Client: The target is DUF2479 domain-containing protein: MKLTYNDGTDLQIQSASIQGDGTLLIKTVSATEDDLRAMFGDELKTRKMVISERSQTVGEYEGYTTLEGITKYTAGITGIILSKPGETVAEKMDALIRENADLKEQVEMLKGCILEMSEQVYQ

The starting antibody Fv, numbered sequentially along each chain, is: VH: EVQLVESGGGLVQPDGSLRLSCAVSGYSSVNSFGMNWIRQTPGKGLEWVASVGVSGTLYYNPSVKGRITISRDGSKNTFYLQMNSLRAEDTAVYYCAKELVKGSSDGLDVWGQGTLVTVSS VL: DIQLTQSPSSLSASVGDRVTITCRASKSNIHFGKDELNWYQQKPGRAPKLLIYAASNLQSGVPSRFSGSGSGTDFTLTISSLQPEDFATYYCQQLRDTLLTFGQGTKVEIK

Computed backbone of the complex, before any changes:
């Protein structure tokens, strides 16, 4: 199974799959960690990646340009974890935190308006 | 070092069945590489028979018309070739051959010594 | 499907000679983007041995007198100075559309 980078160079891999959190996990036995960091840290290479087996395309991944990390498994297998910018759980959490803060600010403003109206009515 | 040992060959009657085994030693996970069965006759040279890819996908030479099934048993570090409805033209030495796990893809870097299948007339 | 035609089918040569074997694919493989042509050496009674993978990469443990070149439809295996142990049959092999195809072989004999 082969991963072909956007620049036409390639890497032998054992699997490529989307994880439950939306990240792309690639497993390989074919390169050192230093080589993998250089390859997958290069946005120009990872902008589009084509997965093939026996000269047939079995997958294409676009936009997975953020290298989240490298994980070691048993039997010499190295996993590479990639994400699209703005699609990690952490990034979604940050967006929800900001939205929550905005909503809280709106509620405080509305409470202020209700208090002001209440004071005008009970004179 | 990776070593492959074929077994299960022998003399068989036409329309008979035979199961070949390819035992892998020197590697901890047979799921990390593709495996191929290649057969050879004196008059026809090397002919690809079947493969199991790293993904588990099975590939067959159309010439074997669904009479042949390849499988992988990771718990036994063994690949199998089940051959049914055997014919005289299936007489050959059968090799299993491992795909490269590094470099540019599909070269067959380790071969067994082969097992002879003879289909009697 | 791809047919691989080797030239010559056989040749006779002396120790020290430069030997060139060609392999021609019946169809260009440009859409697969790779020169995934492999070369093997086989001696009588033995399994084939990988020499060259991906057209030009020397397999580990193979002497440097072996080299591969070519792209597209035309590929060459060269032995720069033939040695006694190089008398064997040589095969090219390529993958296309999930199928593995071997050339018919080239027998290199002592003159």

Consultant: Every structure and outcome here is predicted, and none is measured.

Client: Is heavy V54I with heavy S55T harmful or helpful?

Consultant: Heavy Val54 rests against target Gln14, and both it and heavy Ser55 hydrogen-bond to target Glu53. The pair is very harmful, apparently, with no reliable pose predicted. This part of CDR-H2 may lack room for larger side chains, though neither swap is isolated.

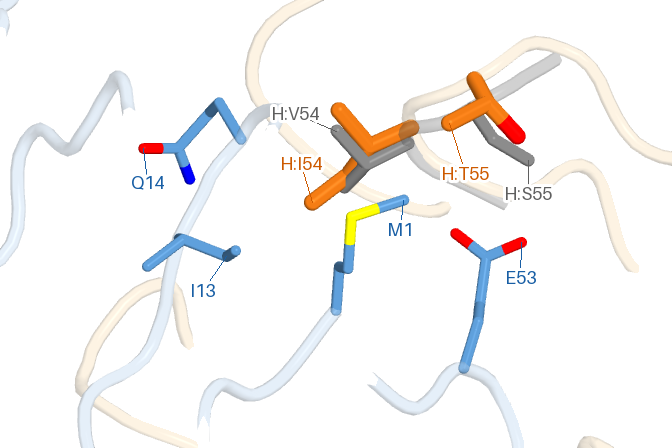
Heavy V54I and S55T are laid onto the earlier pose near target Gln14 and Glu53, with old side chains gray, new ones orange and target residues blue. Only one of the repeated predictions is pictured each time, with dashes for its possible hydrogen bonds; the text counts only contacts that most of the models share.

Client: Real talk, is heavy S32P with light D97L bad news for predicted binding?

Consultant: Heavy Ser32's backbone hydrogen-bonds to target Gln14, while light Asp97 grazes target Arg54 and Ser55. Yes, predicted binding suffers badly. The mutant's placement is uncertain. Proline could distort that backbone bond, but the leucine may also contribute.

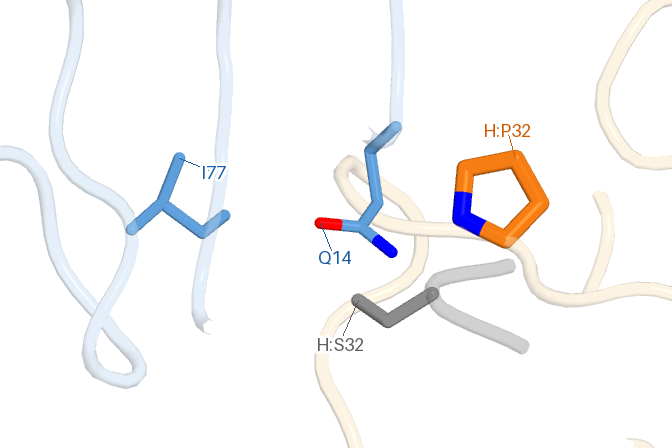
Heavy S32P is shown with target Gln14 and Ile77.

Client: Would one expect heavy V54P to bind less well than the running best?

Consultant: That valine meets target Gln14 and bonds through its backbone to target Glu53. Yes, far weaker binding is predicted, and no dependable pose emerges. Proline has no backbone NH to donate, so it probably breaks that bond.

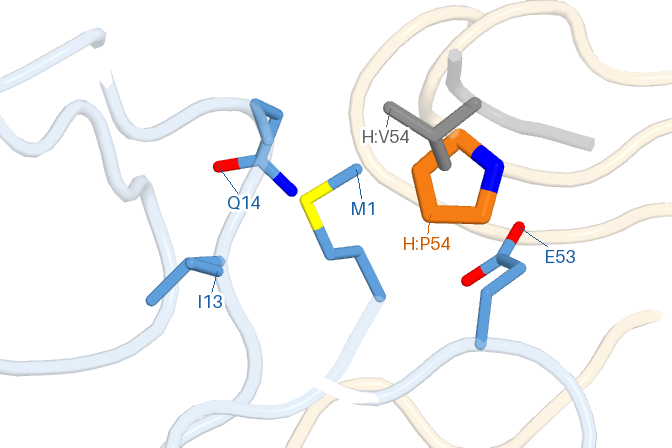
Heavy V54P is shown with target Met1, Ile13, Gln14 and Glu53.

Client: With light L99P, is the binder predicted to become less sticky?

Consultant: Light Leu99, in CDR-L3, only brushes target Arg54. Yes, the binder is predicted to be much less sticky. There is no trustworthy pose to explain this, but proline may bend the loop that brings neighboring light Thr98 to the target.

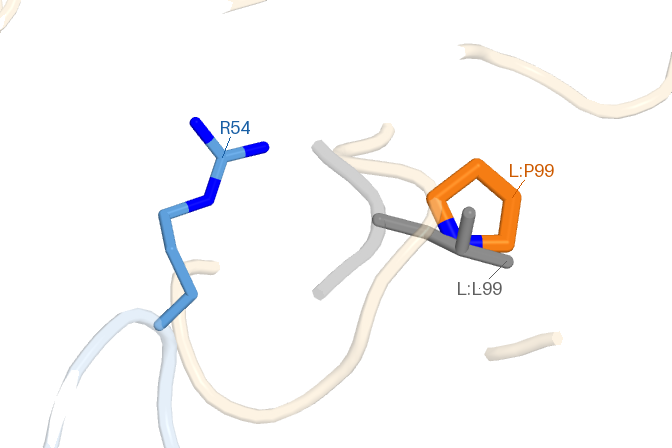
Light L99P is laid onto the earlier pose beside target Arg54.

Client: Rate heavy L100F with light T98P: helps, hurts, or neutral?

Consultant: Heavy Leu100 skims target Gln12. Light Thr98 contacts target Arg54 and Gln56, with a backbone-to-backbone hydrogen bond to the arginine. The pair hurts greatly, by prediction. Heavy Phe100 stays marginal, while light Pro98 keeps another bond to the arginine but loses the backbone pairing and target Gln56. Either those losses or phenylalanine's bulk in CDR-H3 could be responsible.

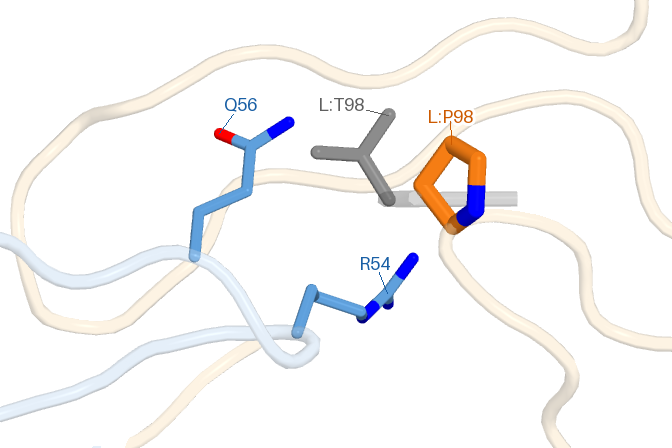
Light T98P is shown with target Arg54 and Gln56.

Client: Does modelled binding survive heavy S55N with light L100W intact?

Consultant: Heavy Ser55 holds target Glu53 by backbone and side chain, and light Leu100 just reaches target Arg54. No, predicted binding weakens. Heavy Asn55 meets target Met1 instead, and heavy Val54 and Tyr59 also lose their bonds to the glutamate, which now lies near the like-charged heavy Glu99. Light Trp100 leans on the arginine as light Leu95 lets go. The disrupted glutamate network probably outweighs the gains.

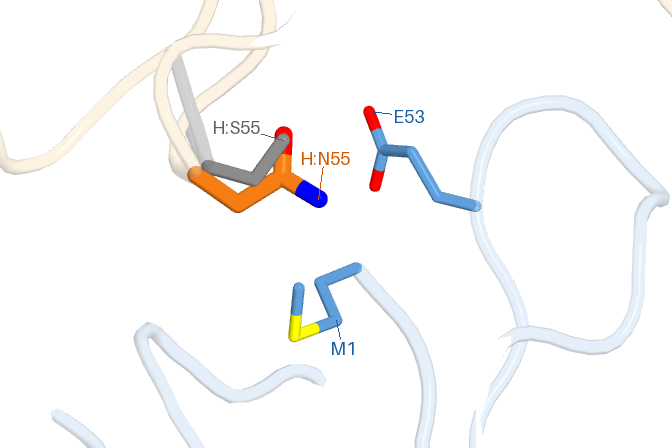
Heavy S55N is shown with target Met1 and Glu53.

Client: Is heavy V101A harmful or helpful?

Consultant: Heavy Val101, in CDR-H3, sits against target Val29 and bonds through its backbone to target Ser30. Very harmful, the predictions say. Alanine makes only glancing contacts, and both heavy Ser32's bond to target Gln14 and light Glu36's salt bridge to target Lys2 vanish. Valine's branched bulk seems to help seat the wider interface.

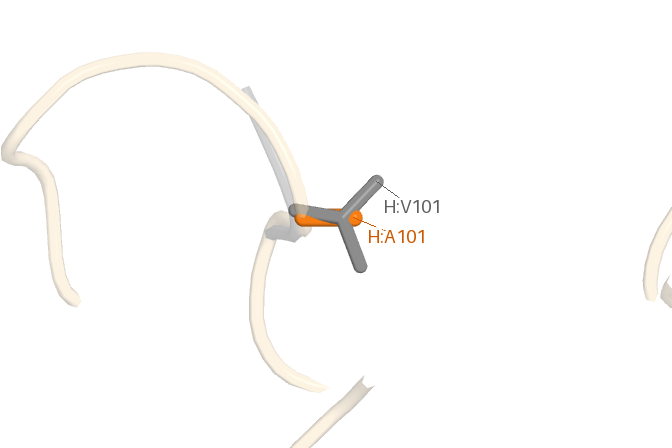
Heavy V101A is shown with the old binder laid onto the new pose and no target residue near enough to draw.

Client: Real talk, is light F32L bad news?

Consultant: Light Phe32, in CDR-L1, has no lasting target contact. No, good news: predicted binding rises, and this mutant replaces the starting design as the running best. Leucine nestles against target Thr4 and Val50, although heavy Gly103 loses a backbone bond to target Gln12. A smaller, flexible hydrophobe likely fits that strand surface better than a ring.

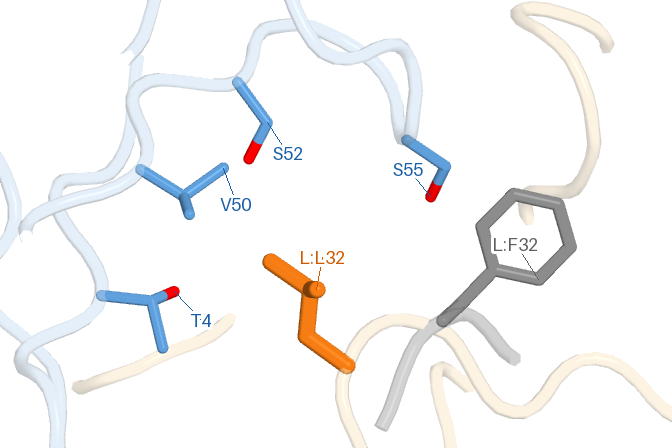
Light F32L is shown with target Thr4, Val50, Ser52 and Ser55.

Client: Is weaker binding predicted on adding heavy D106E?

Consultant: Heavy Asp106, in CDR-H3, grazes target Gln12 and Arg54. No, comparable binding is predicted, so the swap is not kept. Glutamate lies along the arginine and hydrogen-bonds to the backbones of target Met1 and Arg54. The cost of burying a flexible, charged side chain may cancel those gains.

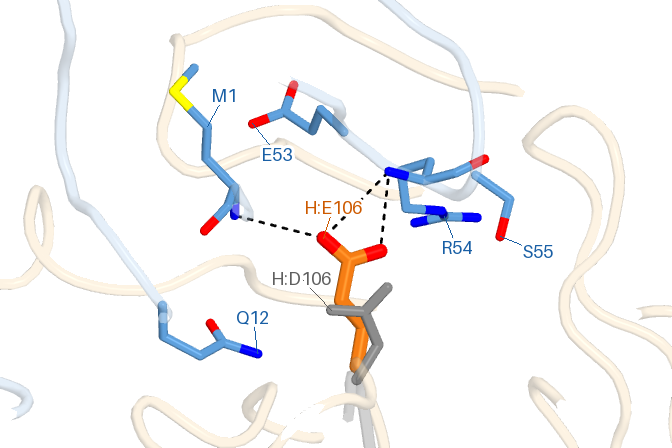
Heavy D106E is shown with target Met1, Gln12 and Arg54.

Client: With heavy S105A and light L32K, is the binder expected to become less sticky?

Consultant: Heavy Ser105's backbone bonds to target Gln12, and light Leu32 covers target Thr4 and Val50. Yes, the mutant is modelled as less sticky. Alanine loses the bond, lysine finds no stable partner, and heavy Glu99's salt bridge to target Arg54 goes, though heavy Ser104 gains a bond to target Asp10. A charge probably suits leucine's patch poorly, but either swap could matter.

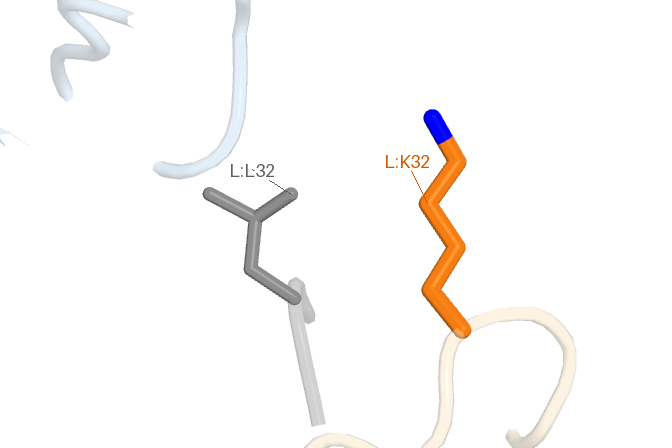
Light L32K is shown with the old binder laid onto the new pose and no target residue within drawing range.

Client: Rate heavy S51D with light L95W: helps, hurts, or neutral?

Consultant: Heavy Ser51 hydrogen-bonds to target Arg54, and light Leu95 flanks it. The pair is predicted to hurt. Aspartate forms a salt bridge with the arginine and tryptophan stays against it, but heavy Asn36's bond and light Thr98's backbone pairing with it disappear. Crowding in this pocket may cost more than the charge pair earns.

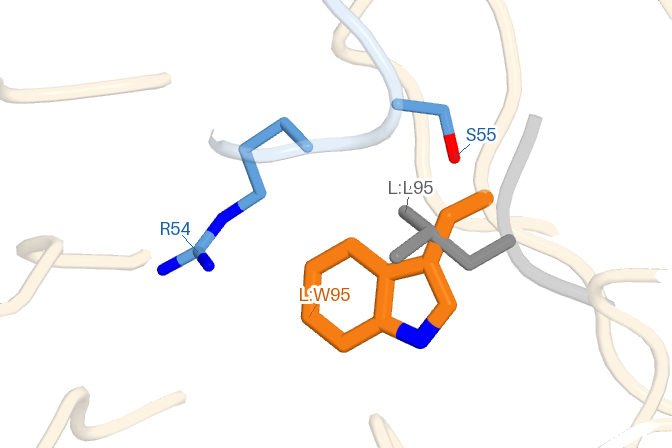
Light L95W is shown with target Arg54 and Ser55.

Client: Does computed binding survive light H31F with light T98P intact?

Consultant: Light His31 touches target Ser55 and bonds to its backbone, while light Thr98 engages target Arg54 and Gln56. Yes, predicted binding is about intact, and the running best stays. Proline again loses the backbone pairing, but light Phe31 spreads over target Ser52, Ser55 and Gln56, and light Asp97 bonds to that glutamine. These gains may compensate, or the proline may simply cost little.

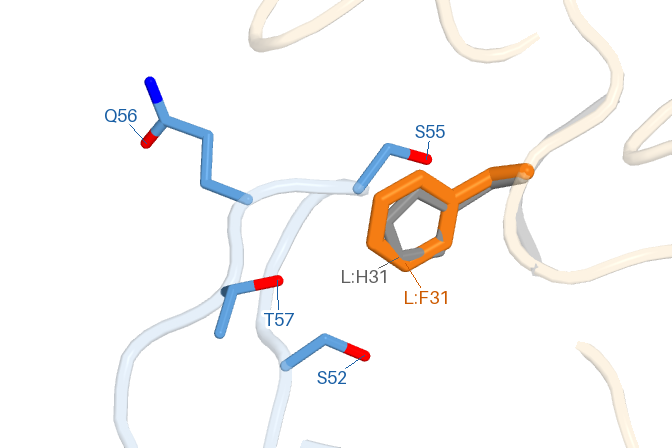
Light H31F is shown with target Ser52, Ser55, Gln56 and Thr57.

Client: Is heavy S55L with light E36L harmful or helpful?

Consultant: Heavy Ser55 bonds to target Glu53, and light Glu36 pairs with target Lys2. Very harmful, by prediction, with no settled pose. Leucine can replace neither a hydroxyl's hydrogen bond nor a salt bridge, so both losses plausibly count.

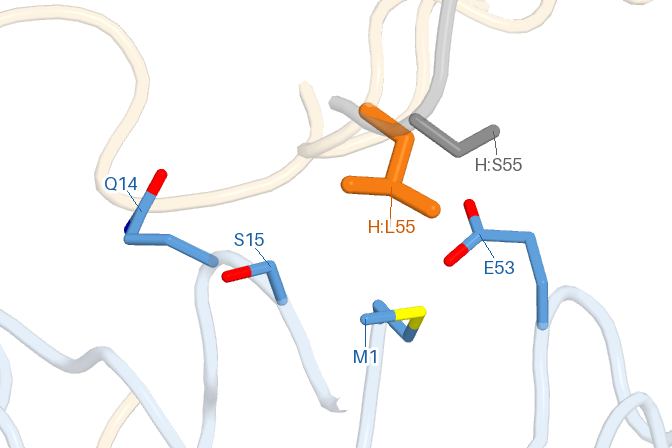
Heavy S55L is shown with target Met1, Gln14, Ser15 and Glu53.

Client: Real talk, is heavy S29G with heavy D106H bad news?

Consultant: Heavy Ser29 brushes target Ala75, and heavy Asp106 skims target Gln12 and Arg54. Yes, computed binding suffers severely. Histidine rests on the arginine and bonds to its backbone, but glycine makes no lasting contact, heavy Ser28 leaves target Ala75, and heavy Tyr59 stops leaning on target Glu53. Glycine may loosen CDR-H1, and removing an acid near the arginine may also hurt.

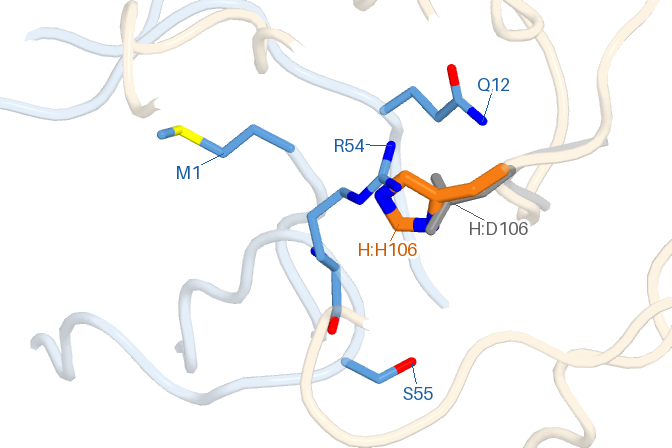
Heavy D106H is shown with target Met1, Gln12, Arg54 and Ser55.

Client: Would one expect heavy D106E with heavy G107T to bind less well than the running best?

Consultant: Heavy Asp106 only just reaches target Gln12 and Arg54, and heavy Gly107 has no regular target partner. No, better binding is predicted, and this becomes the running best. Heavy Glu106 takes over the salt bridge to the arginine from heavy Glu99. Heavy Val101 trades its bond to target Ser30 for one to target Gln12 and also meets target Lys2. Since heavy D106E alone changes the outcome little, threonine seems to make the difference, perhaps by shaping CDR-H3, as it has no consistent target contact itself.

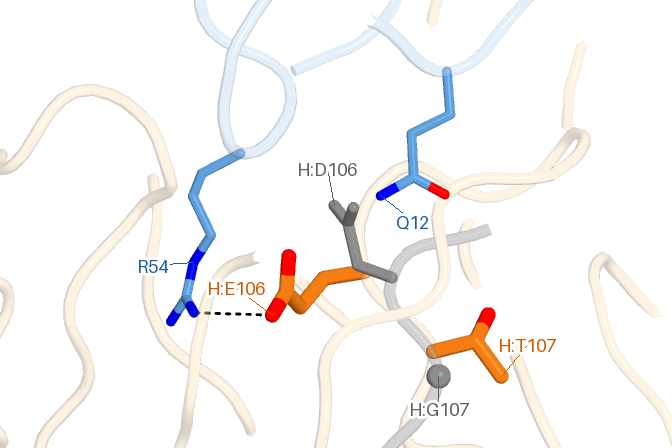
Heavy D106E and G107T are shown with target Gln12 and Arg54.

Client: With light H31L and light D97S, is the binder predicted to become less sticky?

Consultant: Light His31 lies against target Ser55 and bonds to its backbone, while light Asp97 grazes target Gln56. Yes, the mutant is expected to be far less sticky. Neither replacement holds the target, and bonds from heavy Ser28 to target Ala75 and heavy Gly103 to target Lys2 are lost. Given that phenylalanine is tolerated, light position 31 may need a ring, though the lost aspartate could matter too.

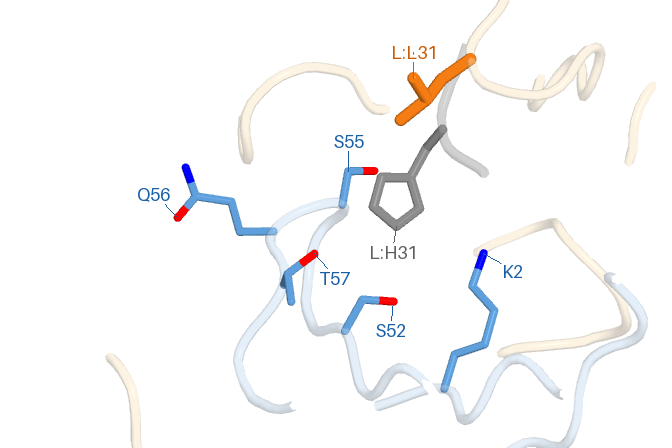
Light H31L is shown with target Ser52, Ser55 and Gln56.

Client: Which design is best overall?

Consultant: The one carrying light F32L, heavy D106E and heavy G107T, predicted to bind far better than the start: VH: EVQLVESGGGLVQPDGSLRLSCAVSGYSSVNSFGMNWIRQTPGKGLEWVASVGVSGTLYYNPSVKGRITISRDGSKNTFYLQMNSLRAEDTAVYYCAKELVKGSSETLDVWGQGTLVTVSS VL: DIQLTQSPSSLSASVGDRVTITCRASKSNIHLGKDELNWYQQKPGRAPKLLIYAASNLQSGVPSRFSGSGSGTDFTLTISSLQPEDFATYYCQQLRDTLLTFGQGTKVEIK

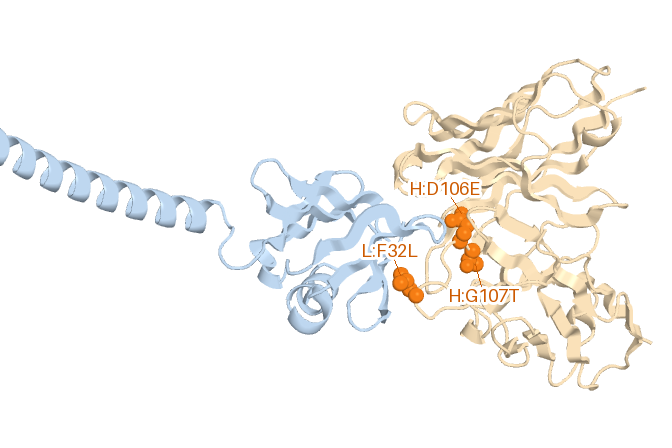
The final complex shows the target in pale blue, the binder in pale orange and the changed side chains as orange spheres.

Client: What does this target want from a binder?

Consultant: The predictions favor a pocket around target Arg54, with hydrogen bonds from heavy Asn36, heavy Ser51 and light Thr98's backbone, and walls from heavy Tyr59 and light Leu95 and Leu100. Heavy Glu106 supplies the opposing charge when accompanied by heavy Thr107. Next door, target Glu53 is best served by compact heavy Val54 and the hydroxyls of heavy Ser55 and Tyr59.

Around that core, they favor a branched hydrophobe at heavy 101, leucine at light 32 for target Thr4 and Val50, and probably a ring at light 31. Light Lys34 pairs with target Asp10, though no swap probes it.

They disfavor proline at heavy 54 or light 99, and alanine at heavy 101. Less certainly, since the evidence comes from paired swaps, they also disfavor larger residues at heavy 55, lysine at light 32 and tryptophan in the arginine pocket.